The target is a bacterial PIN domain-containing protein.

Target sequence: MSCFLDTHITIWLYEKRLDLLSEKAKQYIEKNDLFISPVVKLEIEYLFEIKKIKDNSETICNFLEKTIDLKIEKSSFPEIIKISLNEKWTRDPFDRIIVAHSKLKDYTLISKDKKINKNYFRTLY

Starting nanobody, numbered sequentially along the chain: QVQLVESGGGLVQAEGSLRLSCLVSGDFFNLGNMGWYRQAPGKQREFVARIRVGGSIDYADSVRGRFTISKDNSKKTLYLQMGSLQPEDTAVYYCRLNGLNDYWGQGTQVTVSS

This is the structural model for those sequences.
């Protein structure tokens, strides 16, 4: 099986903040192939640029690829965007695209975000 | 926190076989590179075999064809089946889990007599 990670989960794995993950989330991450939407990499770079995190997207993504086999999912961006137009429950374009990408693949999304949890039934935290 | 415990070492005659086990306790057993390394007296620790996090398997040239690495996810155990053992295989064998963190076991002695 395969799952997506949102941006916070990806950063927490990199920072080794496993204390912030539930036991269910940790078990799911252990058992499944791990993906992020390309927009997660963009959001990581944005957070680095505004000094919210210390390392850039390339460093974080390369480390996680080498250590936990994290992959960037390569579905068609126009198809993802088409679905994201229906995610009107948030004004955050990153969240709209992340959830749309997860819906396109019918993958579980690992996320602690309350709005995401309420609006995508395959969200796990 | 993760703990690795090796077992199955011992004394064996040349051309014999042993199976090493590494029991992993803690989170993320299946999330990282899992492998075996060995250290003979007076030598540096050397790579033996590895199952990469993506599932591919690597062997050191010196053991290819004689050793088989495998794992059992339900038992959280990594194995090294060692066949056609020779005196130069004598070493302490270490289990390693190299993922988000790097964990090593305490090692198990393998001694191959001529």
């Amino acid at each position: 099986m395969s799952c997506f990670l949102d941006t916070h989960i990806t950063i927490w794995l990199y920072e080794k903040r496993l204390d912030l993950l539930s036991e269910k989330a940790k078990q799911y991450i252990e058992k499944n192939d791990l993906f992020i939407s390309p927009v997660v990499k963009l959001e990581i770079e944005y957070l680095f640029e505004i000094k919210k995190i210390k390392d850039n997207s390339e460093t974080i993504c390369n480390f996680l690829e080498k250590t936990i086999d994290l992959k960037i999912e390569k579905s068609s961006f126009p198809e993802i965007i088409k679905i994201s137009l229906n995610e009107k429950w948030t004004r955050d374009p990153f969240d709209r695209i992340i959830v749309a990408h997860s819906k396109l693949k019918d993958y579980t999304l690992i996320s602690k975000d309350k709005k995401i949890n309420k609006n995508y039934f395959r969200t796990l935290y | 926190q993760v703990q690795l415990v090796e077992s199955g070492g011992g004394l064996v005659q040349a051309e014999g076989s042993l199976r090493l086990s590494c029991l992993v306790s803690g989170d993320f057993f299946n999330l990282g590179n899992m492998g075996w390394y060995r250290q003979a007296p007076g030598k540096q620790r050397e790579f033996v075999a590895r199952i990469r996090v993506g599932g591919s398997i690597d062997y050191a040239d010196s053991v290819r064809g004689r050793f088989t690495i495998s794992k059992d996810n339900s038992k959280k155990t990594l194995y090294l089946q060692m066949g056609s053992l020779q005196p130069e295989d004598t070493a302490v064998y270490y289990c390693r889990l190299n993922g988000l963190n790097d964990y090593w076991g305490q090692g198990t002695q393998v001694t191959v007599s001529s």

Every structure and outcome here is computed, so each verdict reflects a predicted interface and not a laboratory measurement.

## Variant 1: F29→L, N30→F and L100→I

We begin with F29→L and N30→F in the nanobody's CDR1 and L100→I in CDR3, and predicted affinity increases. At position 29, phenylalanine makes a backbone hydrogen bond to the target's E30, whereas leucine nestles against target L18, K26, I29 and E30. Binder position 30 keeps its backbone bond to E30, though it stops packing there. In CDR3, isoleucine retains target L13 and trades I68 for L18 and F63.

Both loops plausibly fit the greasy helical surface better, but we cannot credit any single mutation. This variant becomes our template, the design on which further mutations are made.

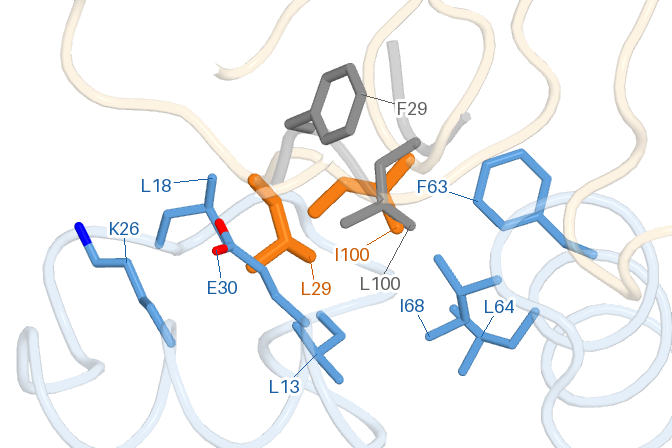
Binder mutations L100→I and F29→L are shown with target L13, L18, K26, E30, F63, L64 and I68, with old side chains gray, new ones orange and target residues blue. These views use one predicted model apiece and draw its polar contacts as dashes; only those that persist from model to model count as bonds in the text.

## Variant 2: N33→G

Next comes N33→G in CDR1, which is predicted to be severely damaging. The template's asparagine hydrogen-bonds to the backbone of target K66. Glycine has no side chain to offer, and the complex can no longer be modelled reliably. That bond may be an anchor, although glycine could also loosen the loop.

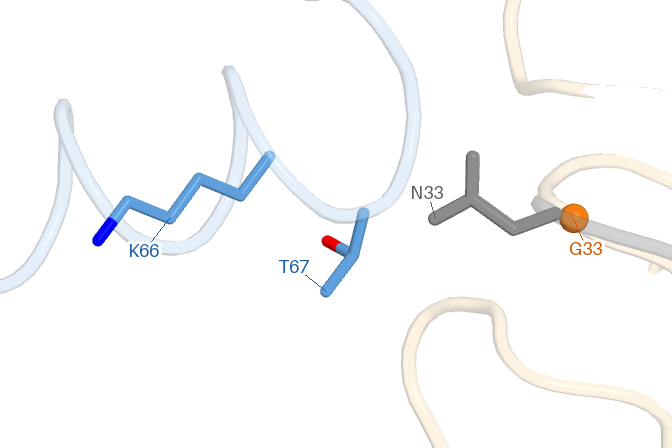
Binder N33→G is shown near target K66 and T67.

## Variant 3: F30→L

With F30→L in CDR1, the nanobody ranks lower. Both residues make the same backbone hydrogen bond to target E30, so the contacts do not explain the drop. Perhaps the aromatic ring supports the loop's shape in a way leucine cannot. We keep phenylalanine.

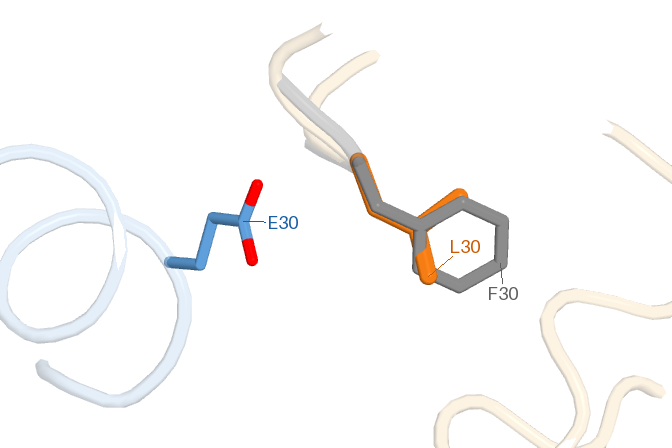
Binder F30→L is shown beside target E30.

## Variant 4: L29→F, N98→R and I100→L

Here we combine L29→F in CDR1 with N98→R and I100→L in CDR3, and predicted affinity decreases sharply. No trustworthy binding arrangement emerges. Two mutations restore starting residues, replacing side chains that rest on target L18 and its neighbors. The third puts a long, charged arginine where asparagine only grazes target T67. Poorer packing and crowding are both possible causes, and we cannot separate them. The template stands.

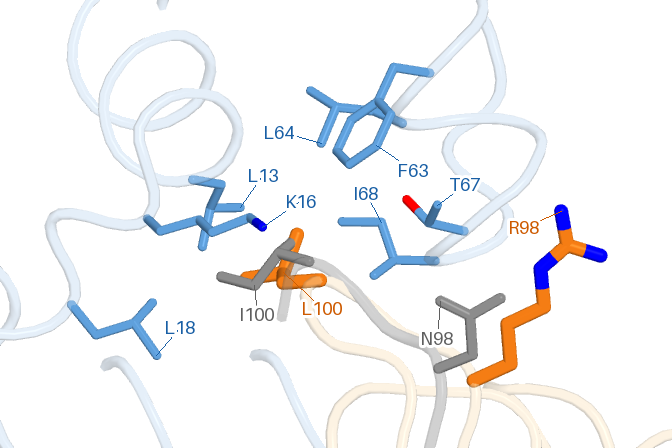
Binder I100→L and N98→R are shown with target L13, K16, L18, F63, L64, T67 and I68.

## Variant 5: L31→K

The CDR1 mutation L31→K is predicted to bind more tightly. Leucine simply leans on target I68. Lysine keeps that contact, extends to target I29 and L34, and hydrogen-bonds to the backbone of target I29 and N32.

Think of lysine as a hydrocarbon stalk with a charged tip. The stalk can lie along nonpolar residues while the tip donates hydrogen bonds to backbone carbonyls, and this spot seems to reward both. K31 joins the template.

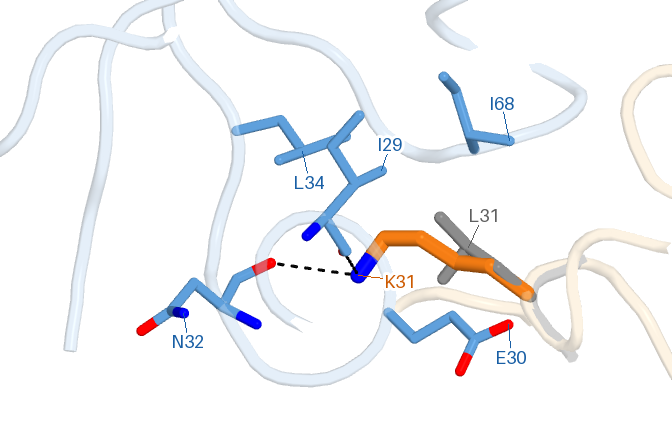
Binder L31→K is shown with target I29, E30, N32, L34 and I68.

## Variant 6: N101→D

In CDR3, N101→D is predicted to be harmless, with essentially no change in rank. Asparagine lies against K16 in a target loop, and aspartate adds a salt bridge to it. Meanwhile, binder I100 loses contact with target L13. The gain and loss may cancel, or the charge pair may be worth little in competition with water. We stay with N101.

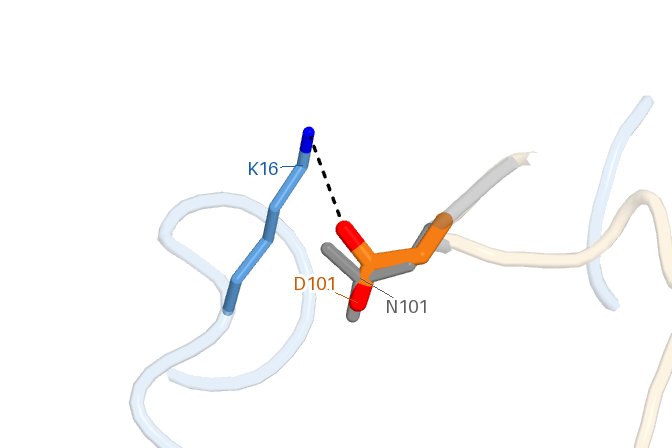
Binder N101→D is shown beside target K16.

## Variant 7: V53→L

Moving to CDR2, V53→L is predicted to be harmful. Valine sits against target I68 and D69, and the longer leucine also reaches T67. But binder N33 loses its hydrogen bond to the backbone of target K66, the same bond at stake in N33→G. The extra bulk probably nudges the neighboring loop out of position, so the template keeps valine.

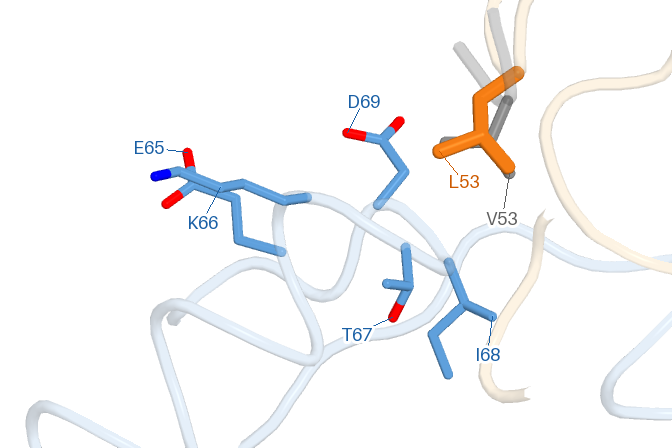
Binder V53→L is shown with target E65, K66, T67, I68 and D69.

## Variant 8: L29→E, F30→N and N101→Q

Now take L29→E and F30→N in CDR1, together with N101→Q in CDR3. This variant ranks far lower, and its placement on the target is uncertain. Glutamate puts a negative charge where leucine lies among target L18, K26, I29 and E30, which is a plausible source of trouble. However, we also remove the ring at binder position 30 and lengthen the residue beside target K16, so the blame stays unassigned. None is carried forward.

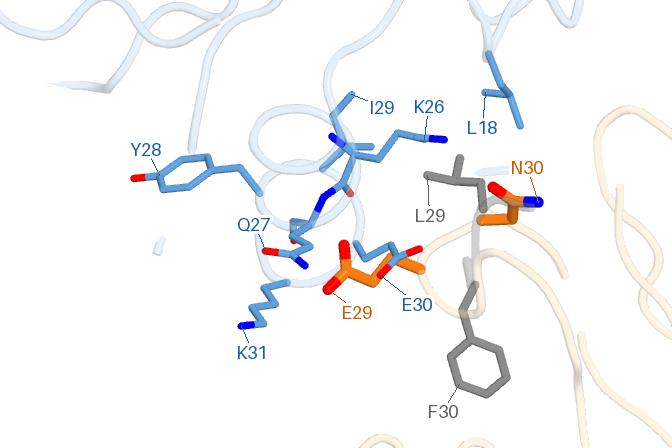
Binder L29→E and F30→N, laid onto the template's pose, are shown with target L18, K26, Q27, Y28, I29, E30 and K31.

## Variant 9: G32→P

For G32→P in CDR1, predicted affinity decreases steeply. Glycine has only a glancing contact with target T67, yet with proline no convincing complex forms in the prediction. Proline restricts the backbone and removes its amide hydrogen. Since this position lies between the binder's hydrogen-bonding K31 and N33, a distorted loop could disturb both. Glycine stays.

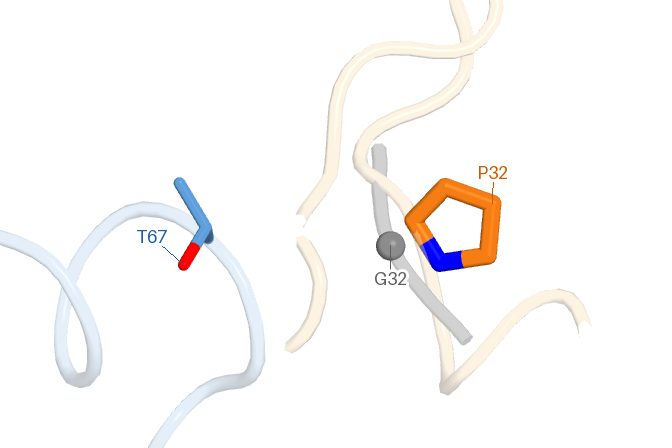
Binder G32→P is shown near target T67.

## Variant 10: G99→A

Adding a methyl group in CDR3, G99→A, gives a nanobody predicted to bind more weakly. Either residue just brushes target F63 and T67, and binder K31 even gains packing against target E30. The contacts leave the loss unexplained, though glycine may allow a backbone shape that suits the neighboring I100. We keep G99.

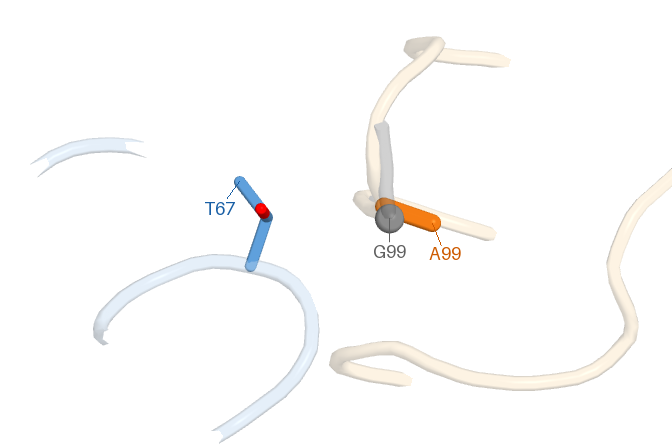
Binder G99→A is shown near target T67.

## Variant 11: V53→A

Back in CDR2, V53→A is predicted to be advantageous. Alanine still meets target I68 and D69, while binder K31 shifts its packing from target I29 to E30. That shift is unlikely to be the whole story, since K31 also gains E30 in the lower-ranking G99→A.

We now have a size series at position 53: alanine ranks above valine, and valine above leucine. A small side chain probably lets the nanobody settle more comfortably against the target. A53 enters the template.

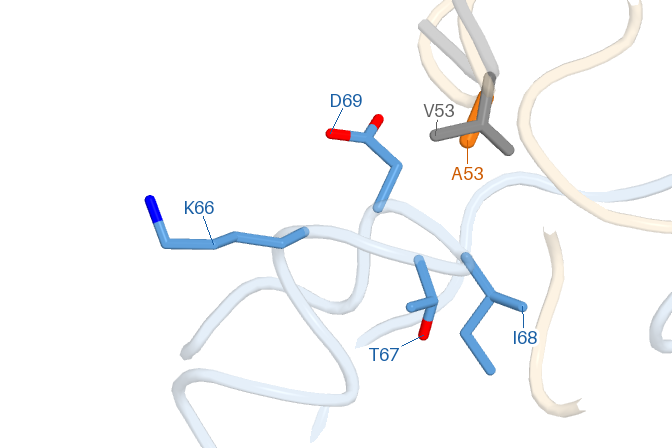
Binder V53→A is shown with target K66, T67, I68 and D69.

## Variant 12: G54→S

One position along CDR2, G54→S is predicted to be tolerated, ranking about level with the template. Serine, like glycine, only skims target D69, and its hydroxyl makes no new bond to the target. This looks like an edge position with a little room to spare. The mutation is not adopted.

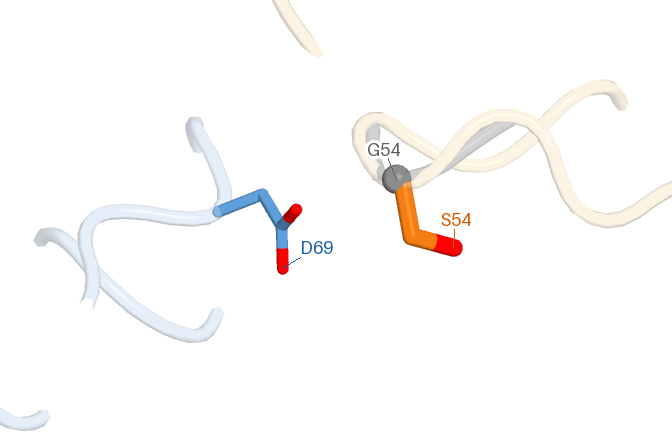
Binder G54→S is shown near target D69.

## Variant 13: F30→I, G32→R and N101→Q

Together, F30→I and G32→R in CDR1 and N101→Q in CDR3 are predicted to be strongly damaging. There are new contacts: arginine forms a salt bridge with target E30, and binder K31 gains a backbone hydrogen bond to it. Isoleucine keeps the backbone bond at position 30 but moves its packing from target E30 to L18 and K26.

Now look at the losses. Binder L29 leaves target L18 and I29, binder D27 loses its salt bridge to target K26, and residue 101 slips from target K16 to a faint contact with L18. CDR1 appears to rearrange at the expense of its better interactions, though we cannot say which mutation drives this. We retain the template.

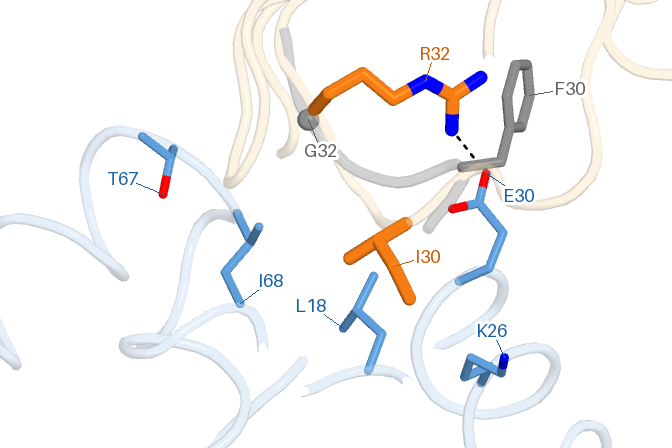
Binder F30→I and G32→R are shown with target L18, K26, E30, T67 and I68.

## Variant 14: L29→V

When we shorten a CDR1 side chain with L29→V, predicted affinity decreases. Valine still meets target L18, K26 and E30 but no longer reaches I29, which binder K31 picks up. Over in CDR3, I100 loses target L18 and F63. Leucine's reach seems to help seat both loops, so it stays.

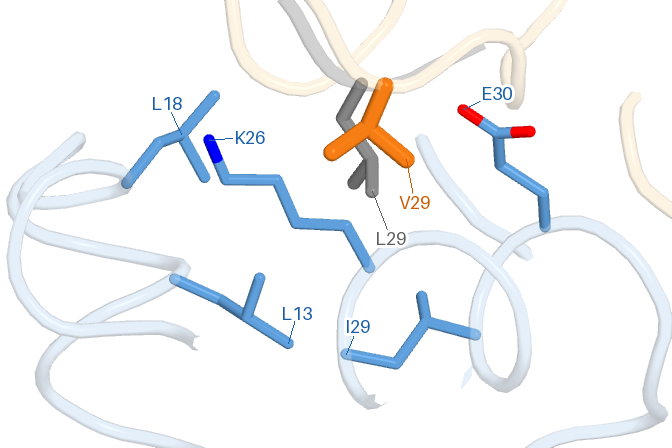
Binder L29→V is shown with target L13, L18, K26, I29 and E30.

## Variant 15: L29→D

At the same CDR1 position, L29→D ranks far below the template and is set aside. The prediction finds no dependable way to dock it. Aspartate would bring a carboxylate against the target's nonpolar L18 and I29, close to its acidic E30. Target K26 is nearby but apparently cannot compensate.

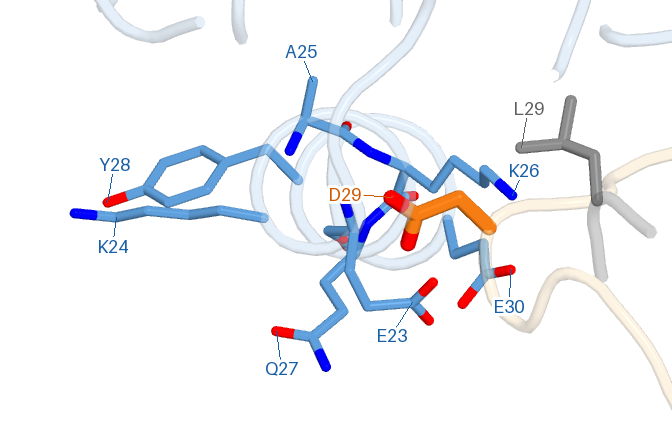
Binder L29→D, laid onto the template's pose, is shown with target E23, K24, A25, K26, Q27, Y28 and E30.

## Variant 16: F30→R

The CDR1 mutation F30→R is predicted to be very harmful. In this template, phenylalanine both rests against target E30 and bonds to it through the backbone. You might expect arginine to pair with that glutamate, but we get no credible complex. Losing the ring may unsettle the loop, and target K26 may repel the new charge. F30 remains.

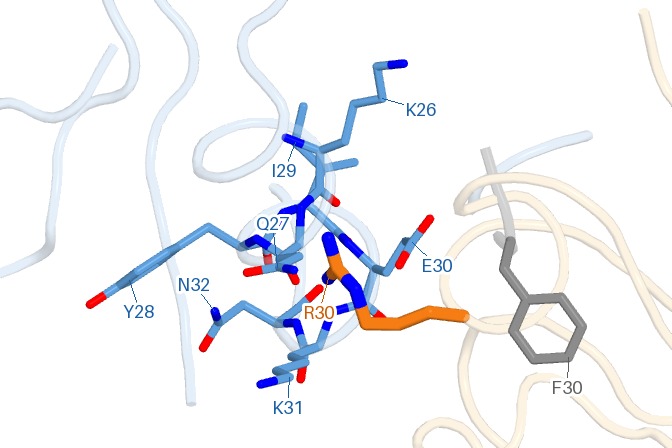
Binder F30→R, laid onto the template's pose, is shown with target K26, Q27, Y28, I29, E30, K31 and N32.

## Variant 17: L29→N

With L29→N in CDR1, the nanobody is predicted to bind much more weakly, and its position on the target is unresolved. Asparagine is close to leucine in size and carries no charge, so repulsion alone cannot account for the losses at this position. The patch around target L18 and I29 most likely needs a nonpolar partner. The template is unchanged.

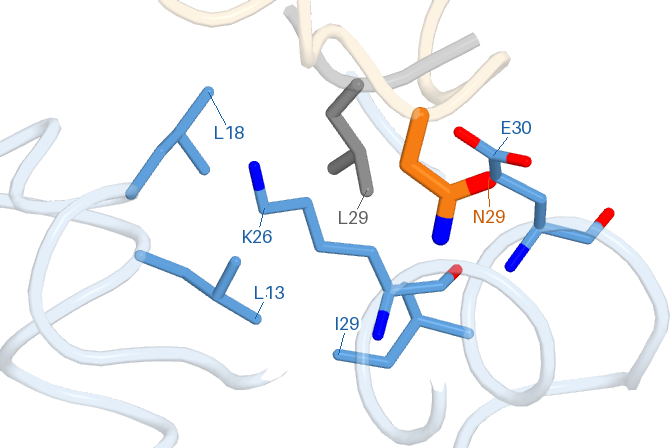
Binder L29→N is shown with target L13, L18, K26, I29 and E30.

## What the predictions favor

The best design is variant 11, which carries F29→L, N30→F, L31→K, V53→A and L100→I. It ranks far above the starting nanobody, and its interface is predicted with confidence.

Final sequence: QVQLVESGGGLVQAEGSLRLSCLVSGDFLFKGNMGWYRQAPGKQREFVARIRAGGSIDYADSVRGRFTISKDNSKKTLYLQMGSLQPEDTAVYYCRLNGINDYWGQGTQVTVSS

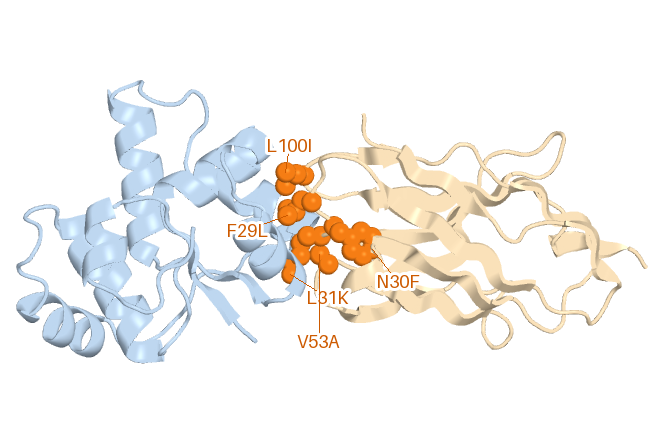
The whole final complex is shown with the target pale blue, the binder pale orange and the side chains that differ from the start as orange spheres.

The predictions favor nonpolar side chains on the target's helices. Binder L29 covers target L18, K26, I29 and E30, and leucine is preferred to shorter or polar residues. Binder I100 covers target L13, L18, F63 and I68, although its contribution is never isolated. Position 30 does best with phenylalanine.

Around that core, they favor polar groups that reach the target's backbone: binder K31 to target I29 and N32, and binder N33 to target K66. Salt bridges from binder D27 to target K26 and from framework K76 to target E30 are also present, though untested on their own. Small residues suit the remaining close approaches, with alanine at binder position 53 and glycine at 32 and 99, while 54 and 101 tolerate the modest changes tried.

What to avoid, by these predictions, is polarity at binder position 29, arginine at 30, proline at 32, removal of the N33 side chain, and added bulk at 53 or 99. A new salt bridge offers no predicted gain here when it comes with a loss of nonpolar packing.